Mutating a minibinder against a DjlA co-chaperone domain

The target is a co-chaperone DjlA N-terminal domain-containing protein from Oceanospirillaceae.

Target sequence: MIKALFSKLLAPTEPVQEVDVQLASAVLLVEIMSADHSIDAAEQTALIMVLSKLFAISKSDAETLMAEASAKAKDSVDLFRFTEAVHKRFSEAQKFQLIVGLWAVAYASNGLDKYEEHMIRRISDLLYIPHGEFIRAKLIAREQA

Starting binder, 65 residues: SEEEEIEEEFEELVEEYLRKRKDEKDPDYLFQLFKLDVRYFAQQNGLPPQNAASVLEEFIKLYRQ

Backbone model:
């Protein structure tokens, strides 16, 4: 039984299609917000501010991006494929700001859930972010909450 | 061998998640975490991380037995 799972892991794959990095980042942020409940106004505000800062776009443009990301997240696609686009396209500073954003959204969800922390840690690992930077991003976001 | 060690580590990961079954009332979160952990495992071992979704499909069958 478990050997069947390992065989699936080894199976040949198709090349990953390119994804817009702004959309990819927004999808990861939406995924954190929806991990344990529906998205409320405080969480939406946090996401809009994170996107606006991360991409230097207006709040109106960030709202549009958030709406697109929410629709993409509902399509039941493997959302974590978006980490590949972020890894390829972001600088280390941009990756760090994304992780700060993930923590900021998690704190807006009315307390830190163990699943949210595990998910942020795995996303950080997939982006090759050192543990010290993961912790520093958490502290920064907590101070700004 | 290296492949045998990788397979044994993968089997330990799967068994860890199966042990959580008896205490889990909302498996949707457990499945998301499993898929993330499989993706990370694949990345660390030079295996295709995108296969995590089909691995999860097989895991769900085992989980529900």
């Amino acid at each position: 039984m478990i050997k069947a799972l390992f065989s699936k892991l080894l199976a040949p794959t198709e090349p990953v299609q390119e994804v817009d990095v702004q959309l990819a980042s927004a999808v990861l942020l939406v995924e954190i917000m929806s991990a344990d409940h529906s998205i409320d106004a405080a969480e939406q505000t946090a996401l809009i501010m994170v996107l606006s800062k991360l991409f230097a776009i207006s709040k109106s443009d960030a709202e549009t991006l958030m709406a697109e990301a929410s629709a993409k997240a509902k399509d039941s696609v493997d959302l974590f494929r978006f980490t590949e686009a972020v890894h390829k396209r972001f600088s280390e500073a941009q990756k760090f700001q994304l992780i700060v954003g993930l923590w900021a959204v998690a704190y807006a969800s009315n307390g830190l859930d163990k699943y949210e922390e595990h998910m942020i840690r795995r996303i950080s690992d997939l982006l090759y972010i050192p543990h010290g930077e993961f912790i520093r991003a958490k502290l920064i976001a907590r101070e700004q909450a | 061998s290296e492949e045998e060690e990788i397979e044994e580590e993968f089997e330990e990961l799967v068994e860890e998640y199966l042990r959580k079954r008896k205490d889990e009332k909302d498996p949707d979160y457990l499945f998301q975490l499993f898929k993330l952990d499989v993706r990370y495992f694949a990345q660390q071992n030079g295996l295709p991380p995108q296969n995590a979704a089909s691995v999860l499909e097989e895991f769900i069958k085992l989980y529900r037995q």

Every structure here is computed, and every effect on binding is inferred from those models rather than measured.

Does changing the binder's glutamate 7 to isoleucine and glutamate 11 to arginine outperform the starting design? Prediction: no, they perform alike. The start has no reliable docking position. In the variant, these first-helix residues rest against the target's Phe6 and Ile2 respectively, but without an overall gain, so the start remains the current lead.

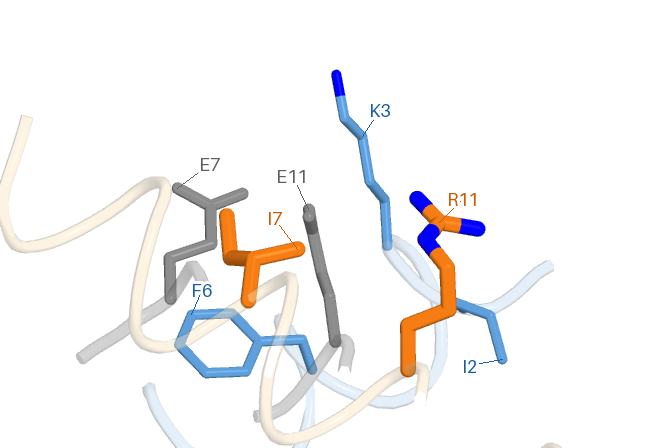
Glutamate 7 to isoleucine and glutamate 11 to arginine near the target's Ile2, Lys3 and Phe6, with old side chains gray, new ones orange and target residues blue. Each close-up shows one of several predicted models, with close polar atoms joined by dashes; the text counts only contacts that most of the models share.

Is binding gained or reduced with glutamine 65 to serine? Prediction: neither; it is unchanged. Ser65, the binder's last residue, makes no lasting contact with the target, and the mutation is set aside.

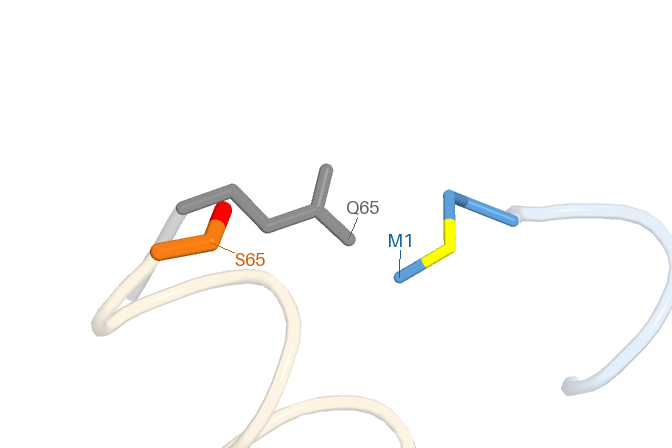
Glutamine 65 to serine, with the target's Met1.

With phenylalanine 59 to valine, is binding tightened or loosened? Prediction: seemingly neither. This shrinks a hydrophobic side chain in the third helix, but neither version docks convincingly, leaving no contacts to interpret. The start stays.

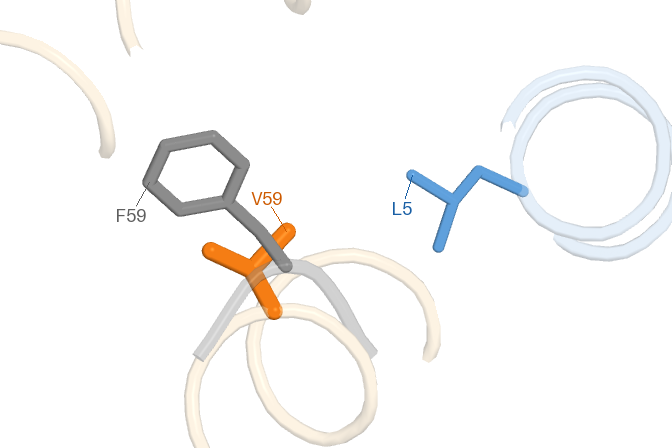
Phenylalanine 59 to valine near the target's Leu5, with the old binder overlaid on the new pose.

Does a variant with aspartate 37 to leucine and proline 48 to tryptophan beat the current lead? Prediction: no, it underperforms. The second helix loses a charge and the following loop trades a rigid residue for a bulky one. Placement is still uncertain, so contacts cannot explain the decline.

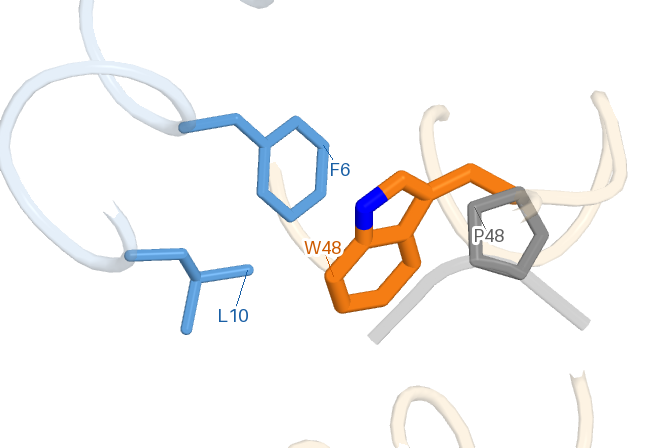
Proline 48 to tryptophan near the target's Phe6 and Leu10, with the old binder overlaid on the new pose.

Is binding gained or reduced with aspartate 37 to tyrosine and arginine 39 to lysine? Prediction: reduced. Again there is no trustworthy complex to explain why. This pair and the previous one both remove the binder's Asp37, a weak hint that it matters, and both are discarded.

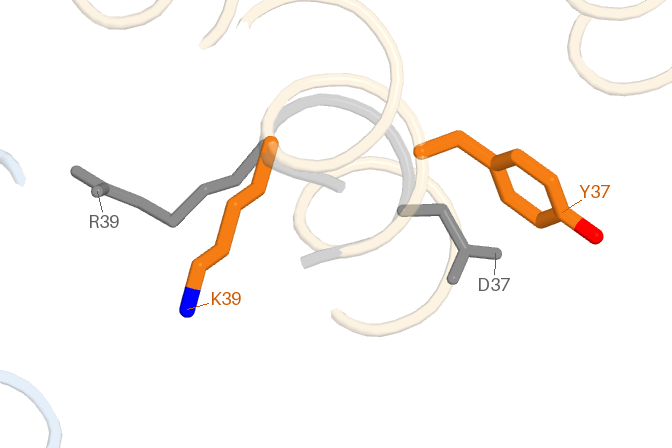
Aspartate 37 to tyrosine and arginine 39 to lysine, with the old binder overlaid on the new pose and no target residue close enough to draw.

With tyrosine 29 to lysine and leucine 62 to isoleucine, is binding tightened or loosened? Prediction: tightened, by the look of it. The binder now settles into a definite position. Lys29, in the second helix, forms a salt bridge with the target's Asp113 and lies against its Tyr115 and Met119, while Ile62, in the third, meets its Met1. Lysine plausibly suits this site by offering a greasy stem and a positive tip, though the two mutations share the credit. This becomes the current lead.

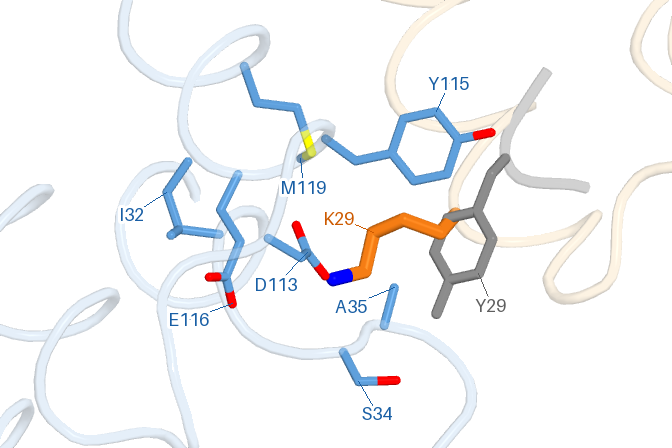
Tyrosine 29 to lysine, with target residues including Asp113, Tyr115, Glu116 and Met119.

Does leucine 33 to glutamine with glutamine 50 to leucine outperform the current lead? Prediction: no, it falls short. The binder's Leu33 covers the target's Tyr115, His118 and Met119, and its loop residue Gln50 lies against the target's Thr13, Val16 and Phe80. The variant no longer docks reliably. A polar amide may suit the first patch poorly, but either mutation could be responsible, and neither is kept.

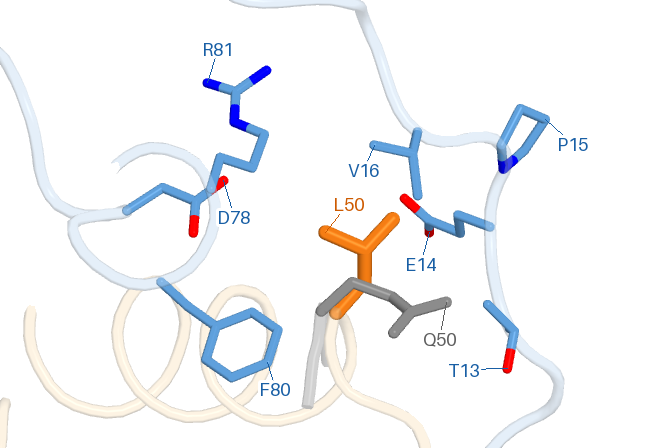
Glutamine 50 to leucine, with target residues including Thr13, Val16 and Phe80.

Is binding gained or reduced with leucine 36 to glutamine and glutamine 50 to methionine? Prediction: greatly reduced. Leu36, midway along the second helix, nestles among the target's Leu79, Met119, Arg122 and Ile123, and the variant has no dependable placement. Burying an amide in that largely hydrophobic pocket is probably costly, although losing the binder's Gln50 again may contribute. The current lead stands.

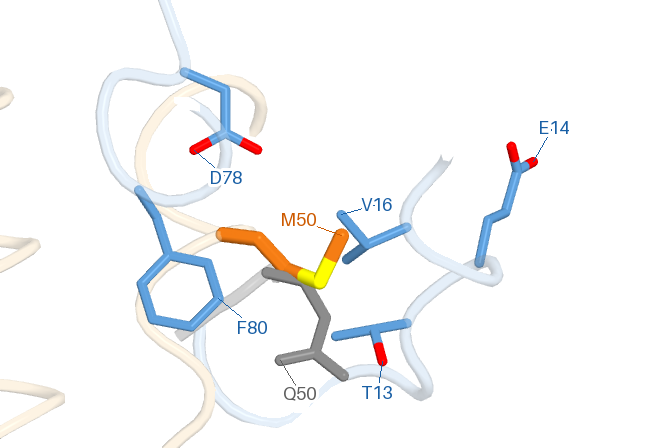
Glutamine 50 to methionine, with target residues including Thr13, Val16 and Phe80.

With alanine 53 to serine and leucine 56 to isoleucine, is binding tightened or loosened? Prediction: seemingly neither. In the third helix, Ser53 adds a hydrogen bond to the target's Asp78, which alanine only touches, and Ile56 reaches Asp78 while keeping leucine's contact with the target's Val77. A new hydrogen bond may merely replace one to water. The pair is not adopted.

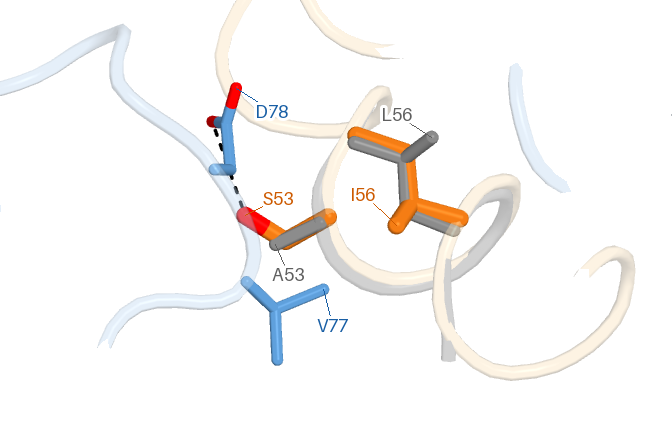
Alanine 53 to serine and leucine 56 to isoleucine, with the target's Val77 and Asp78.

Does glutamate 7 to alanine with asparagine 51 to lysine surpass the current lead? Prediction: no, they are about level. Ala7 touches the target's Phe6 as glutamate does. Lys51, in the third helix, gives up asparagine's hydrogen bonds to the backbone of the target's Leu9 and Ala11 and instead leans on those residues and Thr13. Elsewhere, the binder's Gln50 gains a hydrogen bond and its Lys35 loses a salt bridge. The trades appear to cancel, and nothing is carried forward.

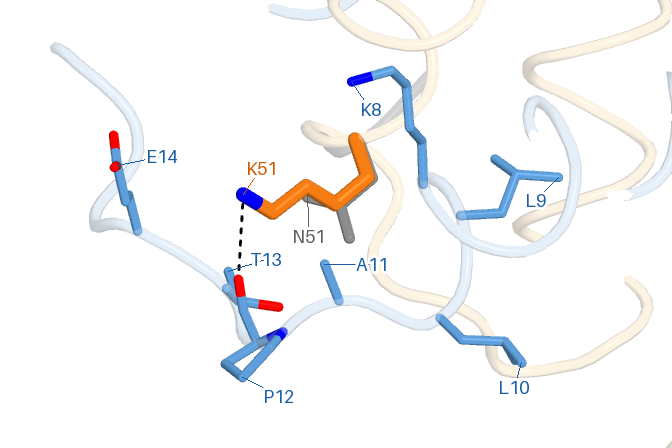
Asparagine 51 to lysine, with target residues including Leu9, Ala11 and Thr13.

Is binding gained or reduced with leucine 36 to threonine and aspartate 37 to lysine? Prediction: sharply reduced. The binder's Asp37 forms a salt bridge with the target's Arg122, which lysine would be expected to repel, and threonine is smaller and more polar than the leucine in the neighboring pocket. Either could explain why reliable docking disappears. Both are dropped.

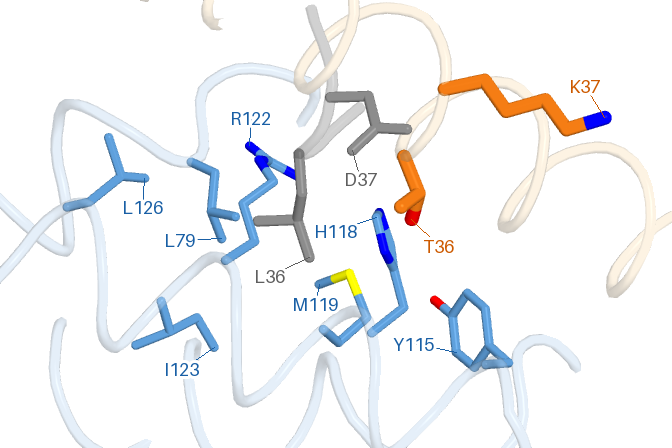
Leucine 36 to threonine and aspartate 37 to lysine, with target residues including Leu79, Met119, Arg122 and Ile123.

With leucine 33 to valine and arginine 39 to tyrosine, is binding tightened or loosened? Prediction: tightened, and by a lot. Val33 keeps leucine's contacts with the target's Tyr115, His118 and Met119. Further along the second helix, Tyr39 retains arginine's contacts with the target's Phe80 and Leu126, adds Asp78 and Leu79, and hydrogen bonds to the backbone of Val77 and Leu79. A ring for the hydrophobic surface and a hydroxyl for the backbone offer a likely explanation, though tyrosine is not tested alone. The pair enters the current lead.

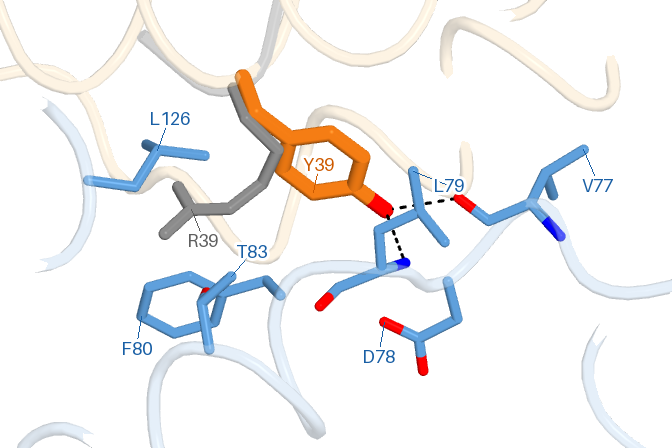
Arginine 39 to tyrosine, with target residues including Val77, Leu79, Phe80 and Leu126.

Does aspartate 37 to glutamate with alanine 52 to glutamate outperform the current lead? Prediction: no, it does far worse. Glu37 preserves the links to the target's His118 and Arg122. But where the binder's Ala52 only grazes the target's Leu9, Glu52 sits beside the target's Asp78. Repulsion between the two acids may outweigh its new hydrogen bond to the backbone of the target's Leu79, although the longer side chain at 37 cannot be cleared. The variant is rejected.

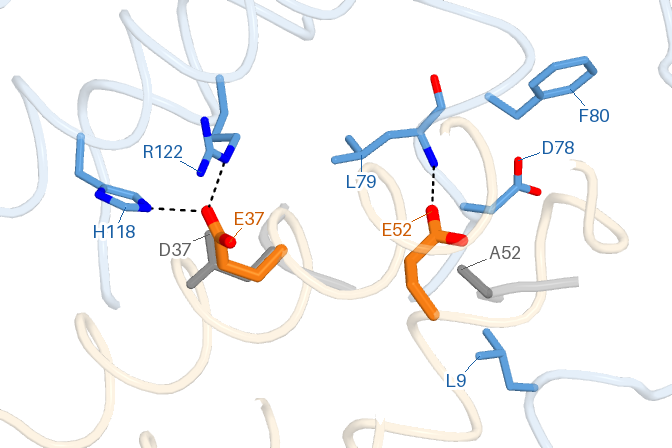
Aspartate 37 to glutamate and alanine 52 to glutamate, with target residues including Asp78, Leu79, His118 and Arg122.

Is binding gained or reduced with alanine 42 to glutamate and alanine 53 to tryptophan? Prediction: reduced. Glu42, in the second helix, presses a charged side chain against the target's hydrophobic Leu9, which alanine scarcely reaches. Trp53 meets the target's Val77 in place of Asp78, and the binder's Lys29 loses a salt bridge to the target's Glu116. Misplaced charge or excess bulk could be the cause. Both alanines stay for now.

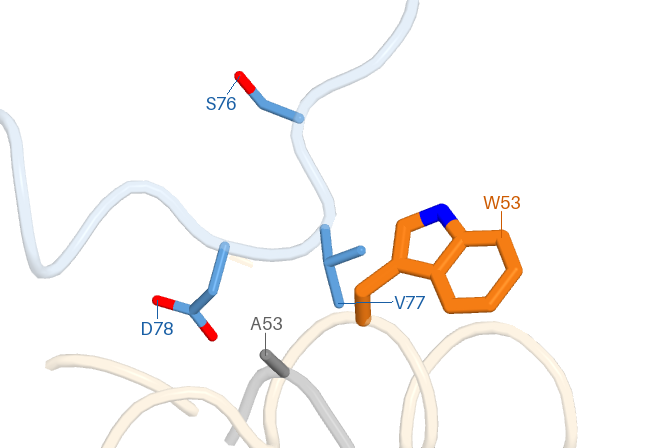
Alanine 53 to tryptophan, with the target's Ser76, Val77 and Asp78.

With lysine 29 to tyrosine and valine 33 to histidine, is binding tightened or loosened? Prediction: much loosened, it appears. The restored Tyr29 touches the target's Ser34, Ala35 and Tyr115 but cannot make lysine's salt bridges to Asp113 and Glu116. His33 loses valine's contact with the target's Met119. This fits a preference for positive charge at 29 and a nonpolar group at 33, without separating them. The current lead is retained.

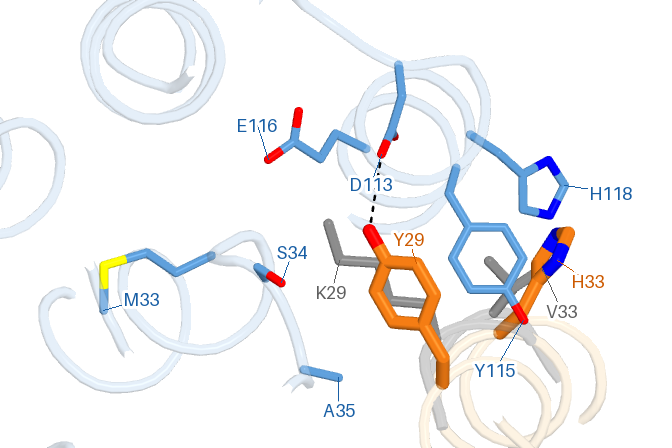
Lysine 29 to tyrosine and valine 33 to histidine, with target residues including Asp113, Tyr115, Glu116 and His118.

Does glutamine 32 to lysine with alanine 42 to isoleucine beat the current lead? Prediction: yes, it outperforms. Both second-helix positions go from glancing to closer contact. Lys32 lies along the target's Glu31, Ala35 and Met119 and hydrogen bonds to the Glu31 backbone. Ile42 meets the target's Leu9, as glutamate did, but with matching hydrophobic chemistry. The binder's Asp26 and Asp28 also cease to sit close to target acids. Any of these may help, and both mutations are carried forward.

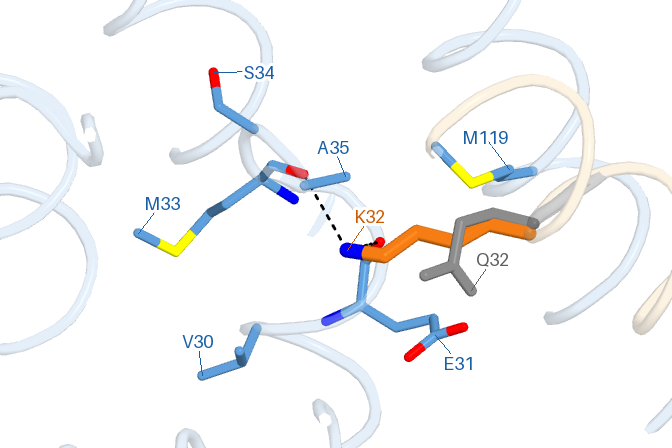
Glutamine 32 to lysine, with target residues including Glu31, Ala35 and Met119.

Is binding gained or reduced with serine 54 to alanine? Prediction: neither; it holds steady. Both residues only brush the target's Lys8 from the third helix, so the hydroxyl seems to matter little. Contacts shift elsewhere with no net benefit, and serine stays.

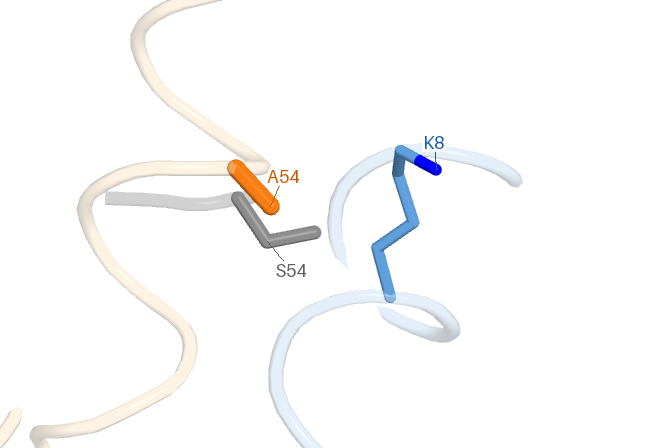
Serine 54 to alanine, with the target's Lys8.

With valine 38 to leucine, is binding tightened or loosened? Prediction: tightened, by the look of it. Neither side chain holds a contact with the target, so the effect is presumably indirect. Leucine favors helices more than valine and may steady or reposition the second helix, whose Phe31 now reaches the target's Val77 and whose Lys35 reaches Leu79. Those contacts also appear in the previous trial without a gain, so they are not a full explanation. Leu38 joins the current lead.

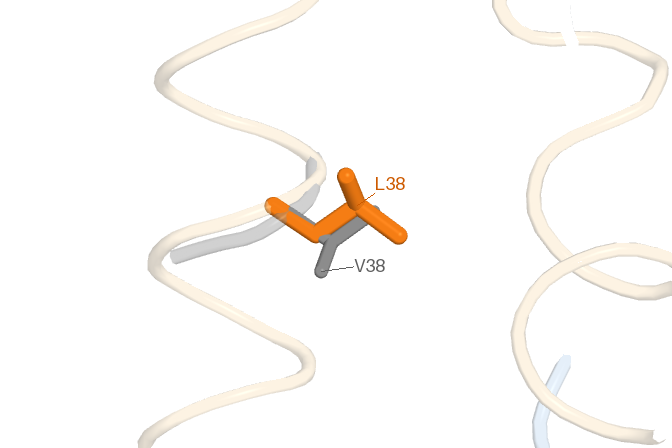
Valine 38 to leucine, with no target residue close enough to draw.

Does leucine 36 to glutamate with glutamine 43 to lysine outperform the current lead? Prediction: no, it underperforms badly. Glu36 stays among the target's Met119, Arg122 and Ile123 but loses Leu79, putting a charge in a mostly hydrophobic pocket. Lys43 exchanges glutamine's hydrogen bonds to the target's Tyr128 and Asp125 backbone for one to the Leu126 backbone. Every polar replacement of the binder's Leu36 accompanies a large predicted loss, which implicates it, though each comes with a second mutation. The pair is discarded.

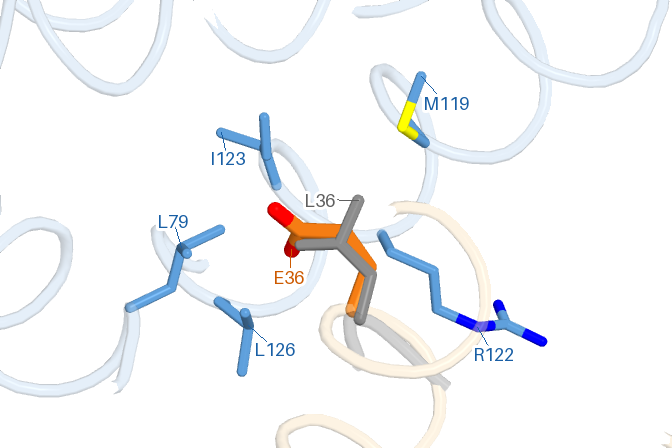
Leucine 36 to glutamate, with the target's Leu79, Met119, Arg122, Ile123 and Leu126.

The best design overall is therefore the one from the valine 38 to leucine trial, which also carries Lys29, Lys32, Val33, Tyr39, Ile42 and Ile62. It docks with confidence and is predicted to bind far better than the start.

Final binder: SEEEEIEEEFEELVEEYLRKRKDEKDPDKLFKVFKLDLYYFIQQNGLPPQNAASVLEEFIKIYRQ

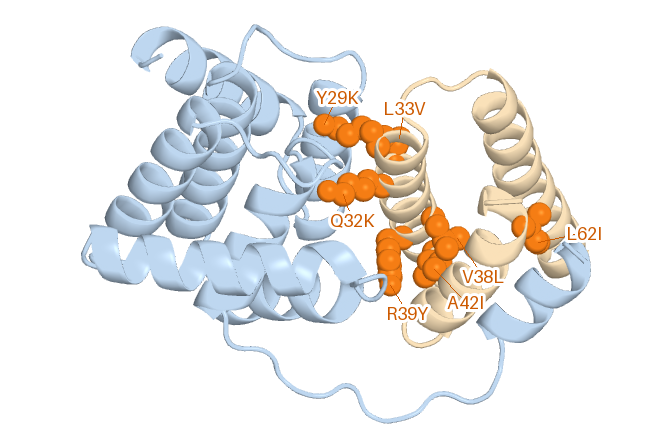
The whole final complex, with the target pale blue, the binder pale orange and side chains that differ from the start as orange spheres.

So what does this target want? The predictions favor an interface centered on the binder's second helix, with nonpolar side chains on the target's hydrophobic patches: Leu36 in the pocket of Leu79, Met119 and Ile123, Val33 against Tyr115 and Met119, and Ile42 against Leu9. Tyrosine at 39 both covers hydrophobic surface and bonds to the target's backbone. Around these, the models favor Lys29 facing the target's Asp113 and Glu116, Lys32 along its Glu31, Asp37 paired with its Arg122, and glutamines kept at 43 and 50. Behind the interface, leucine is preferred to valine at 38. The first and third helices cover the target's N-terminal helix, where the mutations at binder positions 7, 11 and 54 bring no predicted gain.

The predictions argue against polar or charged residues at binder positions 33 and 36, losing the charges at 29 and 37, an acid at 42 or at 52 beside the target's Asp78, and great bulk at 53. Most of these preferences come from paired mutations, so they remain inferences to be tested.